Student: The target is a leucine-rich repeat domain-containing protein from Fontibacillus solani, possibly just one domain of it: MISVHIPEGVTTIGEAAFHFCENLEYVNIPKSMMHIGRNAFDKCNRLQTITIPSDTISIGEAAFCNKGLQSIEVDENNPYYSSEDGILFNKDKTTLLAYPSQRKRPFYLVPSSVTEIADCDRMADIGQIFIPASVTKIGDDAFLGGIVMSIQTTLRIQARMGTCLIKIKPI

The starting binder is this nanobody: DVQLQASGGGSVQAGGSLRLSCVASQNVNSFHYVGWYRQVPGSQRERVALILPDGIIYAGSVEGRFTISRDNAKNSIYLQMNNLKPEDSAVYYCRALKERPYWGQGTQVTVSS

Folding the sequences together gives this model.
């Protein structure tokens, strides 16, 4: 098991700090961690789980954009972020921030509170995704591979993307 | 360096009220969050209430009974505790997050049945 123990007192993981740590299987995020930088764990393709402590107030774009994650857990006392079933959200679940690429399920129902799905939110391993009408913004790389989708809220919209069927049904 | 001084604890019968105060040595408006935690002996400190830039959150066990507020002119944070129950008995701590976390000293709240 290849692991990293970040000492207590470290407050920042910099941009791309663990970029290309392809054999990293475990990292201990200390309670002192406040900032996780852009692409911090990019290409950490053996990192299966990560736990976000209660004082983390910023997570950069694509921090968890890798092929190994099965679960992202957030300390319940974190006031900025939350997790549900291993999926990373902001606290009020209006933004889906990261869907772990190795969270293998036949389908996923995006919560109706969500209005935005962030960039590099890999859902390519899901058979179907159901995006509620509340979602008005989907990041450019949300579905890996550059699929771009326009969402119109006044009419029923259906789209098929790669191997995924996406049905958007405005009310 | 931020210093926090908590006060206002005491003893009260169930159903009573107390108001906790925490005075900071700096303007509390720029903190990432400020708020109150409590601890029963033998347990970890638990979150009670926080003020964030974007809102206020409460622990489920105190929602509707406790109100957190701040006064930026006095560098102070308050916790109004109403309808107190014996399970609210604990040492209460104020906490502020800036470049690192800062804690006030504890103030004891005891609620008798």
């Amino acid at each position: 098991m290849i692991s990293v123990h970040i000492p207590e007192g470290v407050t920042t993981i910099g941009e791309a700090a663990f970029h290309f740590c392809e054999n990293l299987e475990y990292v201990n995020i200390p309670k002192s961690m406040m900032h996780i930088g852009r692409n911090a764990f990019d290409k950490c393709n053996r990192l299966q789980t990560i736990t976000i402590p209660s004082d983390t107030i910023s997570i950069g774009e694509a921090a968890f954009c890798n092929k190994g994650l099965q679960s992202i857990e957030v300390d319940e006392n974190n006031p900025y972020y939350s997790s549900e079933d291993g999926i990373l959200f902001n606290k009020d679940k209006t933004t889906l921030l990261a869907y772990p690429s190795q969270r293998k399920r036949p389908f996923y129902l995006v919560p109706s509170s969500v209005t935005e799905i962030a960039d590099c939110d890999r859902m390519a391993d899901i058979g179907q995704i159901f995006i509620p009408a509340s979602v008005t913004k989907i990041g450019d790389d949300a579905f890996l591979g550059g699929i771009v989708m326009s969402i119109q809220t006044t009419l029923r919209i259906q789209a098929r993307m790669g191997t995924c069927l996406i049905k958007i049904k405005p009310i | 360096d931020v210093q926090l001084q908590a006060s206002g604890g005491g003893s009260v019968q169930a159903g009573g009220s107390l108001r906790l105060s925490c005075v900071a040595s700096q303007n509390v408006n720029s903190f990432h969050y400020v708020g109150w935690y409590r601890q029963v002996p033998g347990s970890q400190r638990e979150r009670v209430a926080l003020i964030l830039p974007d809102g206020i959150i409460y622990a489920g066990s105190v929602e509707g009974r406790f109100t957190i507020s701040r006064d930026n002119a006095k560098n102070s944070i308050y916790l109004q505790m109403n309808n107190l129950k014996p399970e609210d008995s604990a040492v209460y701590y104020c906490r502020a997050l800036k470049e690192r976390p800062y804690w006030g000293q504890g103030t004891q709240v005891t609620v008798s049945s």

Which site are we looking at?

Tutor: A set of target loops comprising Thr11, Met34, Ser54, Asp55, Ile57, Glu76, Asn77, Asn78, Pro79, Tyr80 and Lys91. Both chains are numbered sequentially, with no antibody numbering scheme. All structures and binding effects here are computed, and none has been checked by experiment. The starting nanobody, our current lead, has no reliable pose on the target.

Student: What happens with V28I/R100E, in the binder's CDR1 and CDR3?

Tutor: Without a pose, neither Val28 nor Arg100 has known partners. The pair is predicted to bind worse and is dropped. Its placement is also uncertain, so contacts cannot tell us whether the extra bulk or the charge reversal is responsible.

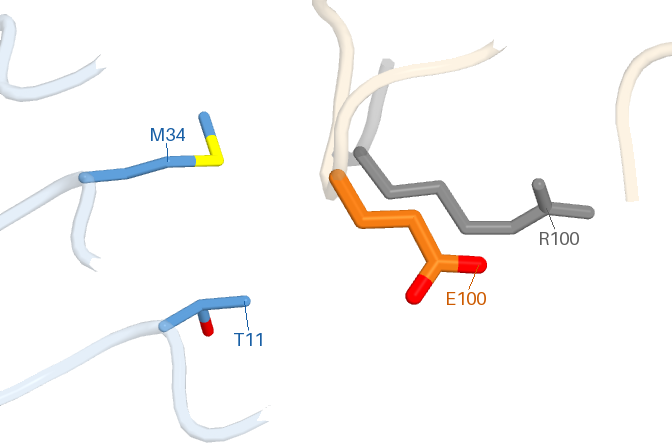
R100E near target Thr11 and Met34, with the old side chain gray, the new one orange and target residues blue. Here and below, any dashes link polar atoms that lie close in one sampled model; the text counts only contacts that most of the models share.

Student: What about L52P in CDR2?

Tutor: Binder Leu52 has no assignable contacts either. Predicted affinity is about the same, and the starting sequence stays. Proline restricts the backbone, but this design still finds no dependable position, so it says little about what that spot needs.

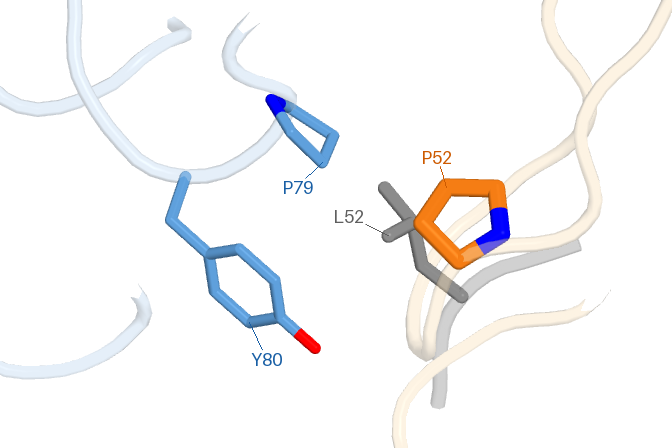
L52P with target Pro79 and Tyr80.

Student: And L97I, which moves a branch point in CDR3?

Tutor: Again we cannot say what the old leucine touches. The calculation disfavors the swap, so Leu97 remains. Isoleucine branches closer to the backbone, which might suit the loop less well, but there is no trustworthy interface to explain the result.

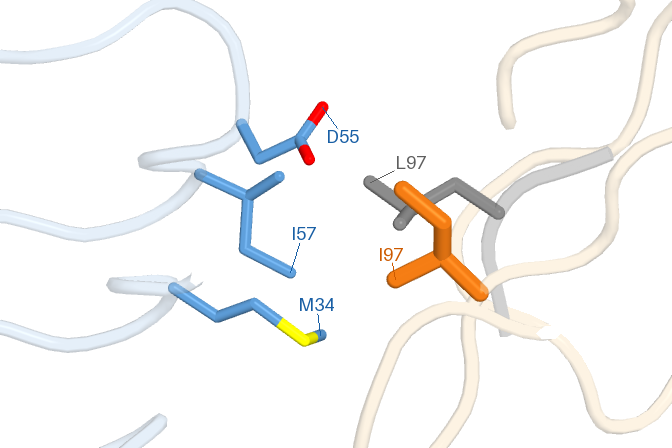
L97I with target Met34, Asp55 and Ile57.

Student: How does Y33F/I56T fare?

Tutor: Binder Tyr33 is in CDR1 and Ile56 in CDR2, both without established partners. This design is predicted to bind better and becomes the current lead. A credible pose appears, with Phe33 against target Pro79 and Tyr80, while binder Thr56 makes no consistent contact. Removing the tyrosine hydroxyl may help the ring settle on a nonpolar patch, though the two swaps cannot be credited separately.

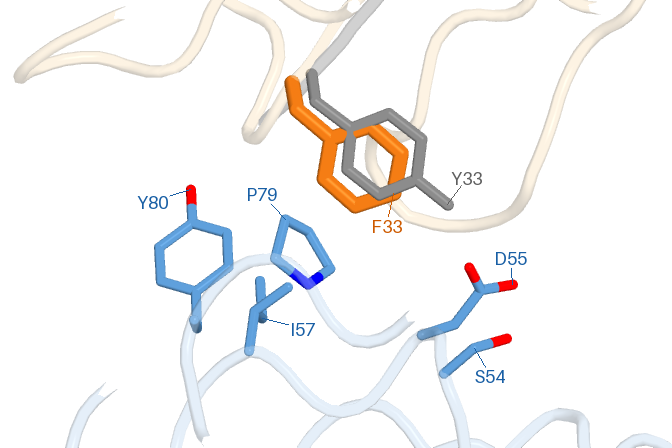
Y33F with target Ser54, Asp55, Ile57, Pro79 and Tyr80.

Student: F33L keeps that position hydrophobic. What does it do?

Tutor: It replaces the ring lying on target Pro79 and Tyr80. Predicted affinity is much lower, so Phe33 stays. The binder loses its defined pose. Aromatic faces pair well with proline and tyrosine rings, and leucine probably cannot supply the same broad, flat surface.

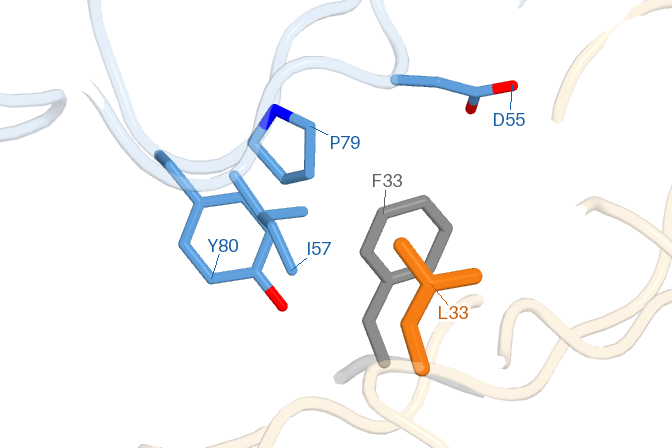
F33L with target Asp55, Ile57, Pro79 and Tyr80.

Student: What about I57V in the binder's CDR2?

Tutor: Binder Ile57 rests against target Pro79. The shorter side chain is favored by the calculation, and Val57 joins the current lead. It only grazes Pro79, so added contact doesn't explain the gain. Perhaps trimming it gives neighboring residues room to settle.

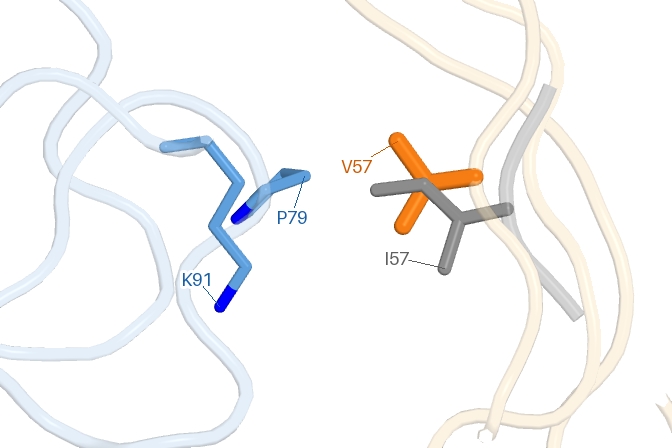
Binder I57V with target Pro79 and Lys91.

Student: Suppose we take L50F, also in CDR2.

Tutor: Binder Leu50 is another residue lying against target Pro79. With phenylalanine, the design is predicted to bind worse and is set aside. The new ring has no lasting contact with the target, although binder Val57 now meets target Lys91. The space beside Pro79 may be too tight for a ring from this direction.

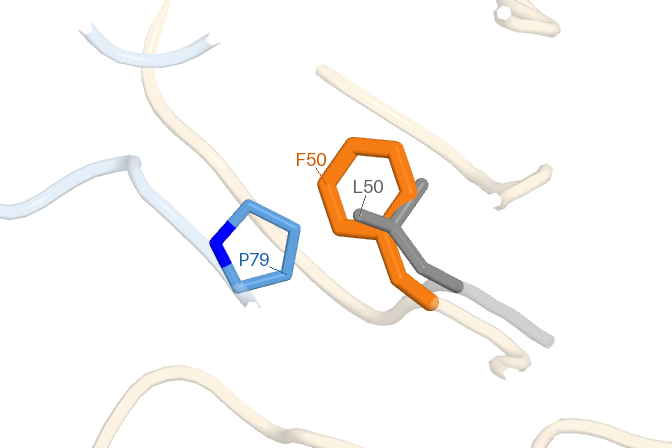
L50F with target Pro79.

Student: And L50V?

Tutor: That shortens the same leucine on target Pro79. Predicted affinity is higher, making this the current lead. Val50 keeps the Pro79 contact, and others form elsewhere. Binder His32 sits against target Met34. In the framework, the backbone of Arg45 hydrogen-bonds to target Asn77, and Arg47 hydrogen-bonds to the backbone of target Glu76. A compact side chain plausibly lets the whole binding face move closer.

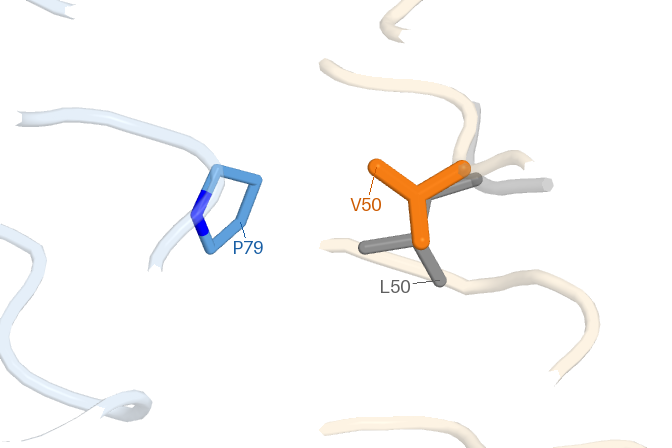
L50V with target Pro79.

Student: Back in CDR3, what does L97F do?

Tutor: In the current lead, binder Leu97 nestles against target Met34 and Asp55. The swap is strongly disfavored by the calculation, and we keep leucine. No convincing pose remains. Methionine often accommodates aromatic neighbors, but a rigid ring may be too bulky here.

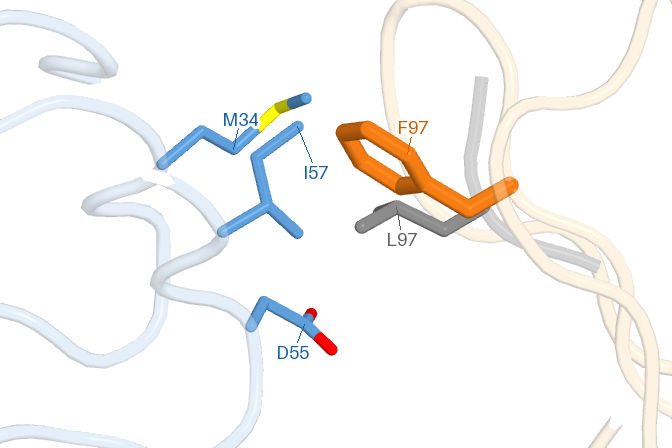
L97F laid onto the earlier design's pose, with target Met34, Asp55 and Ile57.

Student: How about V50W?

Tutor: Binder Val50, on target Pro79, gives way to the largest side chain. This design is predicted to bind far worse and is discarded. Its placement becomes uncertain. With valine ahead of leucine, and both aromatics behind, the likely explanation is limited room at position 50.

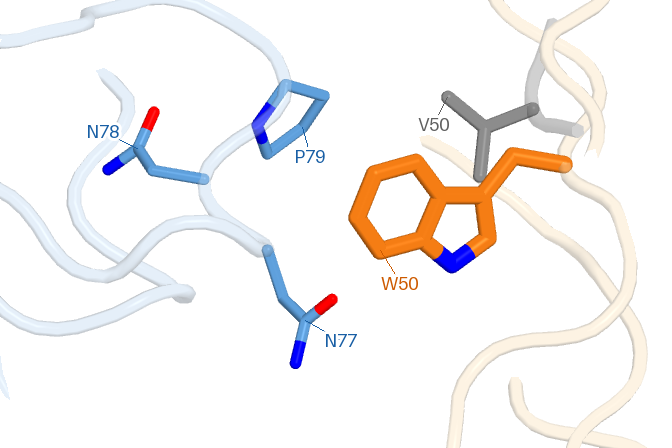
V50W with target Asn77, Asn78 and Pro79.

Student: What happens with R95V in CDR3?

Tutor: Binder Arg95 forms a salt bridge with target Asp55. Predicted affinity is much lower with valine, so arginine is retained. The model can no longer place the binder reliably. Valine has neither the reach nor the charge to pair with aspartate, which suggests that the bridge helps anchor the complex.

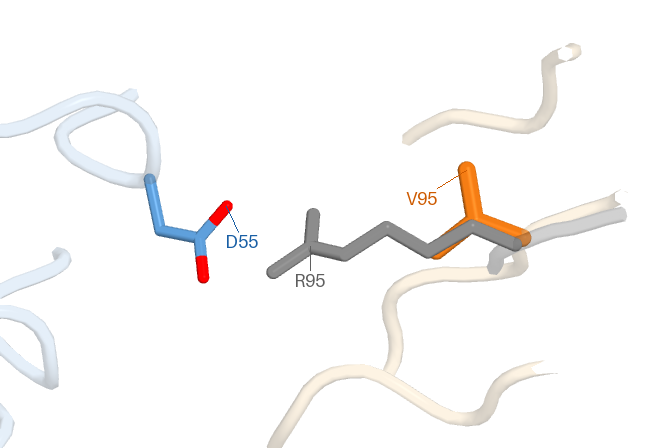
R95V laid onto the earlier design's pose, with target Asp55.

Student: L97K would put another positive charge near that aspartate. How does it do?

Tutor: It removes the binder leucine touching target Met34 and Asp55. The calculation disfavors it heavily, and the current lead stands. There is no dependable pose in which to identify a new bridge. Lysine may be costly to bury beside methionine. Since isoleucine and phenylalanine also fall short, both leucine's shape and its nonpolar character seem to matter.

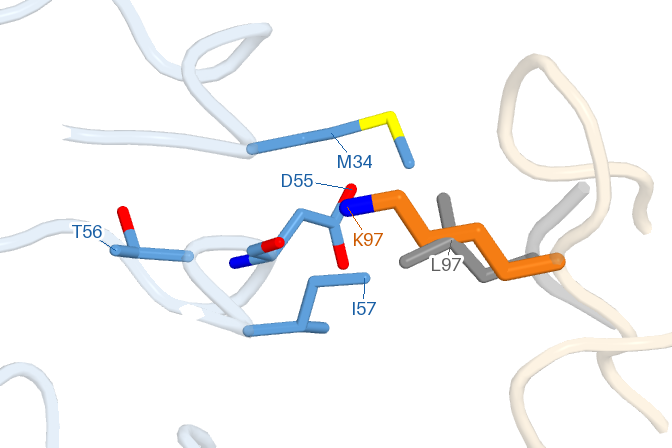
L97K laid onto the earlier design's pose, with target Met34, Asp55, Thr56 and Ile57.

Student: What about P53K/D54S in CDR2?

Tutor: Binder Pro53 just brushes target Tyr80, and binder Asp54 has no regular partner. The pair is predicted to bind better, and both swaps enter the current lead. Neither new residue holds a contact with the target, so direct interactions don't account for it. A freer loop or a more positive charge facing the target's acidic residues might help, but we cannot separate the two swaps.

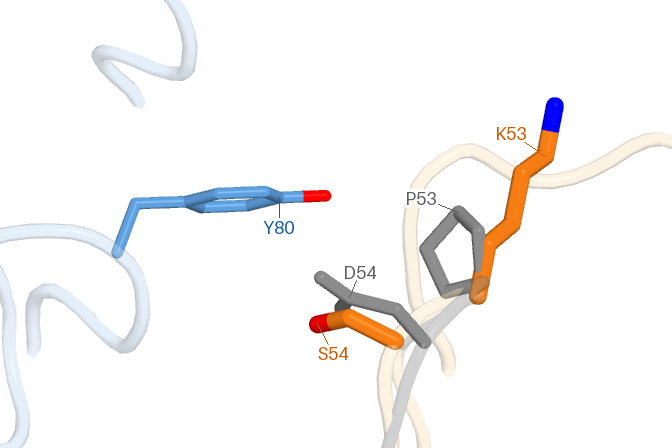
Binder P53K/D54S with target Tyr80.

Student: And R95P?

Tutor: This again replaces the binder arginine paired with target Asp55. The design is predicted to bind much worse, so Arg95 stays. The pose is lost, as with valine. The missing salt bridge could explain both results, and proline may also strain the backbone at the base of CDR3.

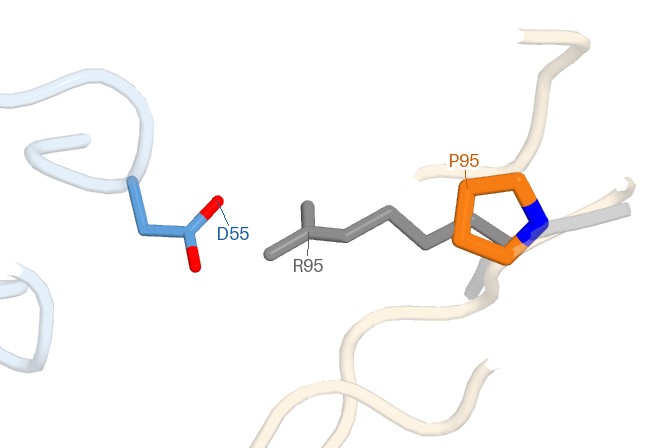
R95P laid onto the earlier design's pose, with target Asp55.

Student: What does V28I do on its own?

Tutor: Binder Val28, in CDR1, makes no sustained contact with the target. Predicted affinity is essentially unchanged, and valine is kept. Isoleucine finds no partner either, so its extra carbon apparently adds nothing. That hints at R100E as the cause of the earlier pair's decline, though the background sequence differs.

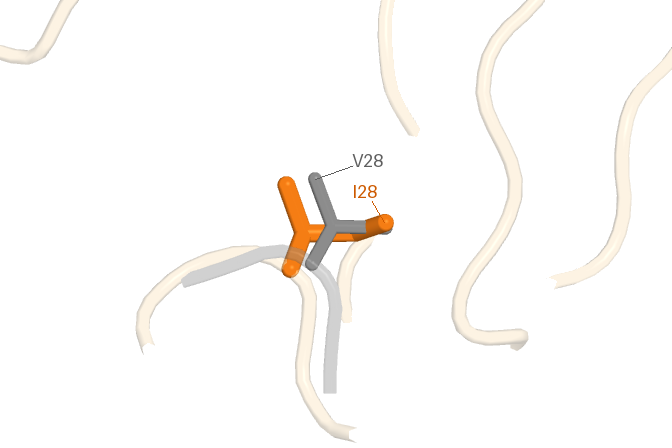
V28I, with no target residue close enough to be drawn.

Student: How does P101H in CDR3 turn out?

Tutor: Binder Pro101 only skims target Asp55. Histidine is strongly disfavored by the calculation and is not carried forward. The binder no longer has a clear pose. So light a contact hardly explains the loss, and proline may instead hold the loop in a shape that presents Arg95 and Leu97.

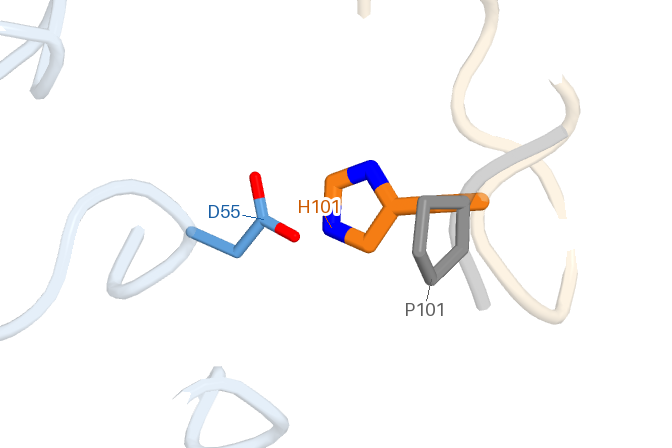
P101H laid onto the earlier design's pose, with target Asp55.

Student: What about F33L/R95K?

Tutor: In the current lead, binder Phe33 touches target Ile57, Pro79 and Tyr80, while Arg95 bridges to Asp55. Predicted affinity is far lower for the pair, so neither swap is kept. Lys95 preserves the salt bridge, but Leu33 reaches only Pro79. The reduced packing is a likely cause, given the earlier result for F33L alone. Lysine is never tried alone at 95, so its share is unknown.

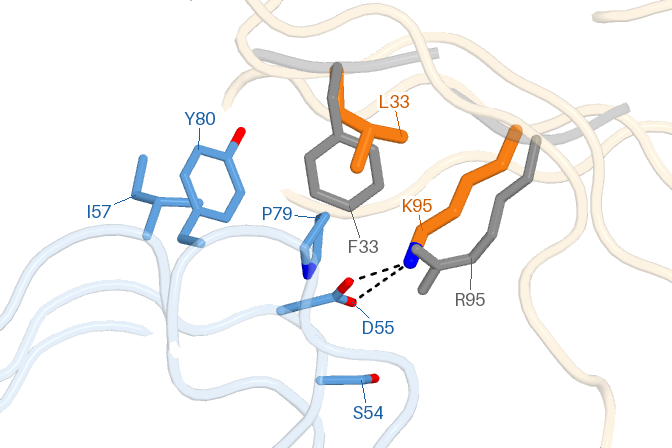
F33L/R95K with target Ser54, Asp55, Ile57, Pro79 and Tyr80.

Student: Which design comes out best overall?

Tutor: The one carrying Y33F/L50V/P53K/D54S/I56T/I57V. It has a confidently modeled interface and is predicted to bind far better than the start. Its sequence is: DVQLQASGGGSVQAGGSLRLSCVASQNVNSFHFVGWYRQVPGSQRERVAVILKSGTVYAGSVEGRFTISRDNAKNSIYLQMNNLKPEDSAVYYCRALKERPYWGQGTQVTVSS

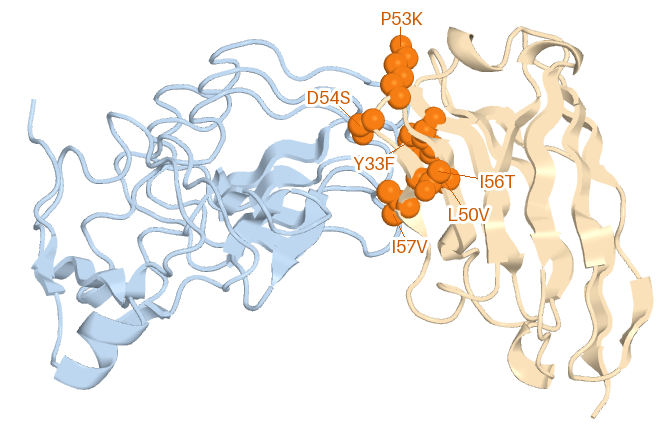
The final complex, with the target pale blue, the binder pale orange and the side chains that differ from the start as orange spheres.

Student: So what does this target want from a binder?

Tutor: The predictions favor nonpolar packing around target Pro79 and Tyr80. Binder Phe33 lays an aromatic ring against both and reaches target Ile57. Leu52 also touches both, and position 50 does best with a compact valine on Pro79. Nearby, binder Val57, preferred over isoleucine, rests on target Lys91.

On the CDR3 side, they favor a long, positive side chain at 95 for target Asp55, with arginine the supported choice. They also favor leucine at 97 against Met34 and Asp55, and proline at 101, perhaps for loop shape.

Further contacts appear in the model but are not probed by swaps. Binder His32 touches target Met34 and Ile57 and makes a backbone hydrogen bond to Tyr80. Framework Arg45 hydrogen-bonds to target Asn77, and Arg47 to Glu76 and Asn77, although Arg47 also sits near the like charge of target Lys91.

The calculations argue against leucine at binder position 33, large rings at 50, valine or proline at 95, isoleucine, phenylalanine or lysine at 97, and histidine at 101. Overall, they favor side chains sized to fit the nonpolar patches, with the salt bridge to Asp55 kept intact.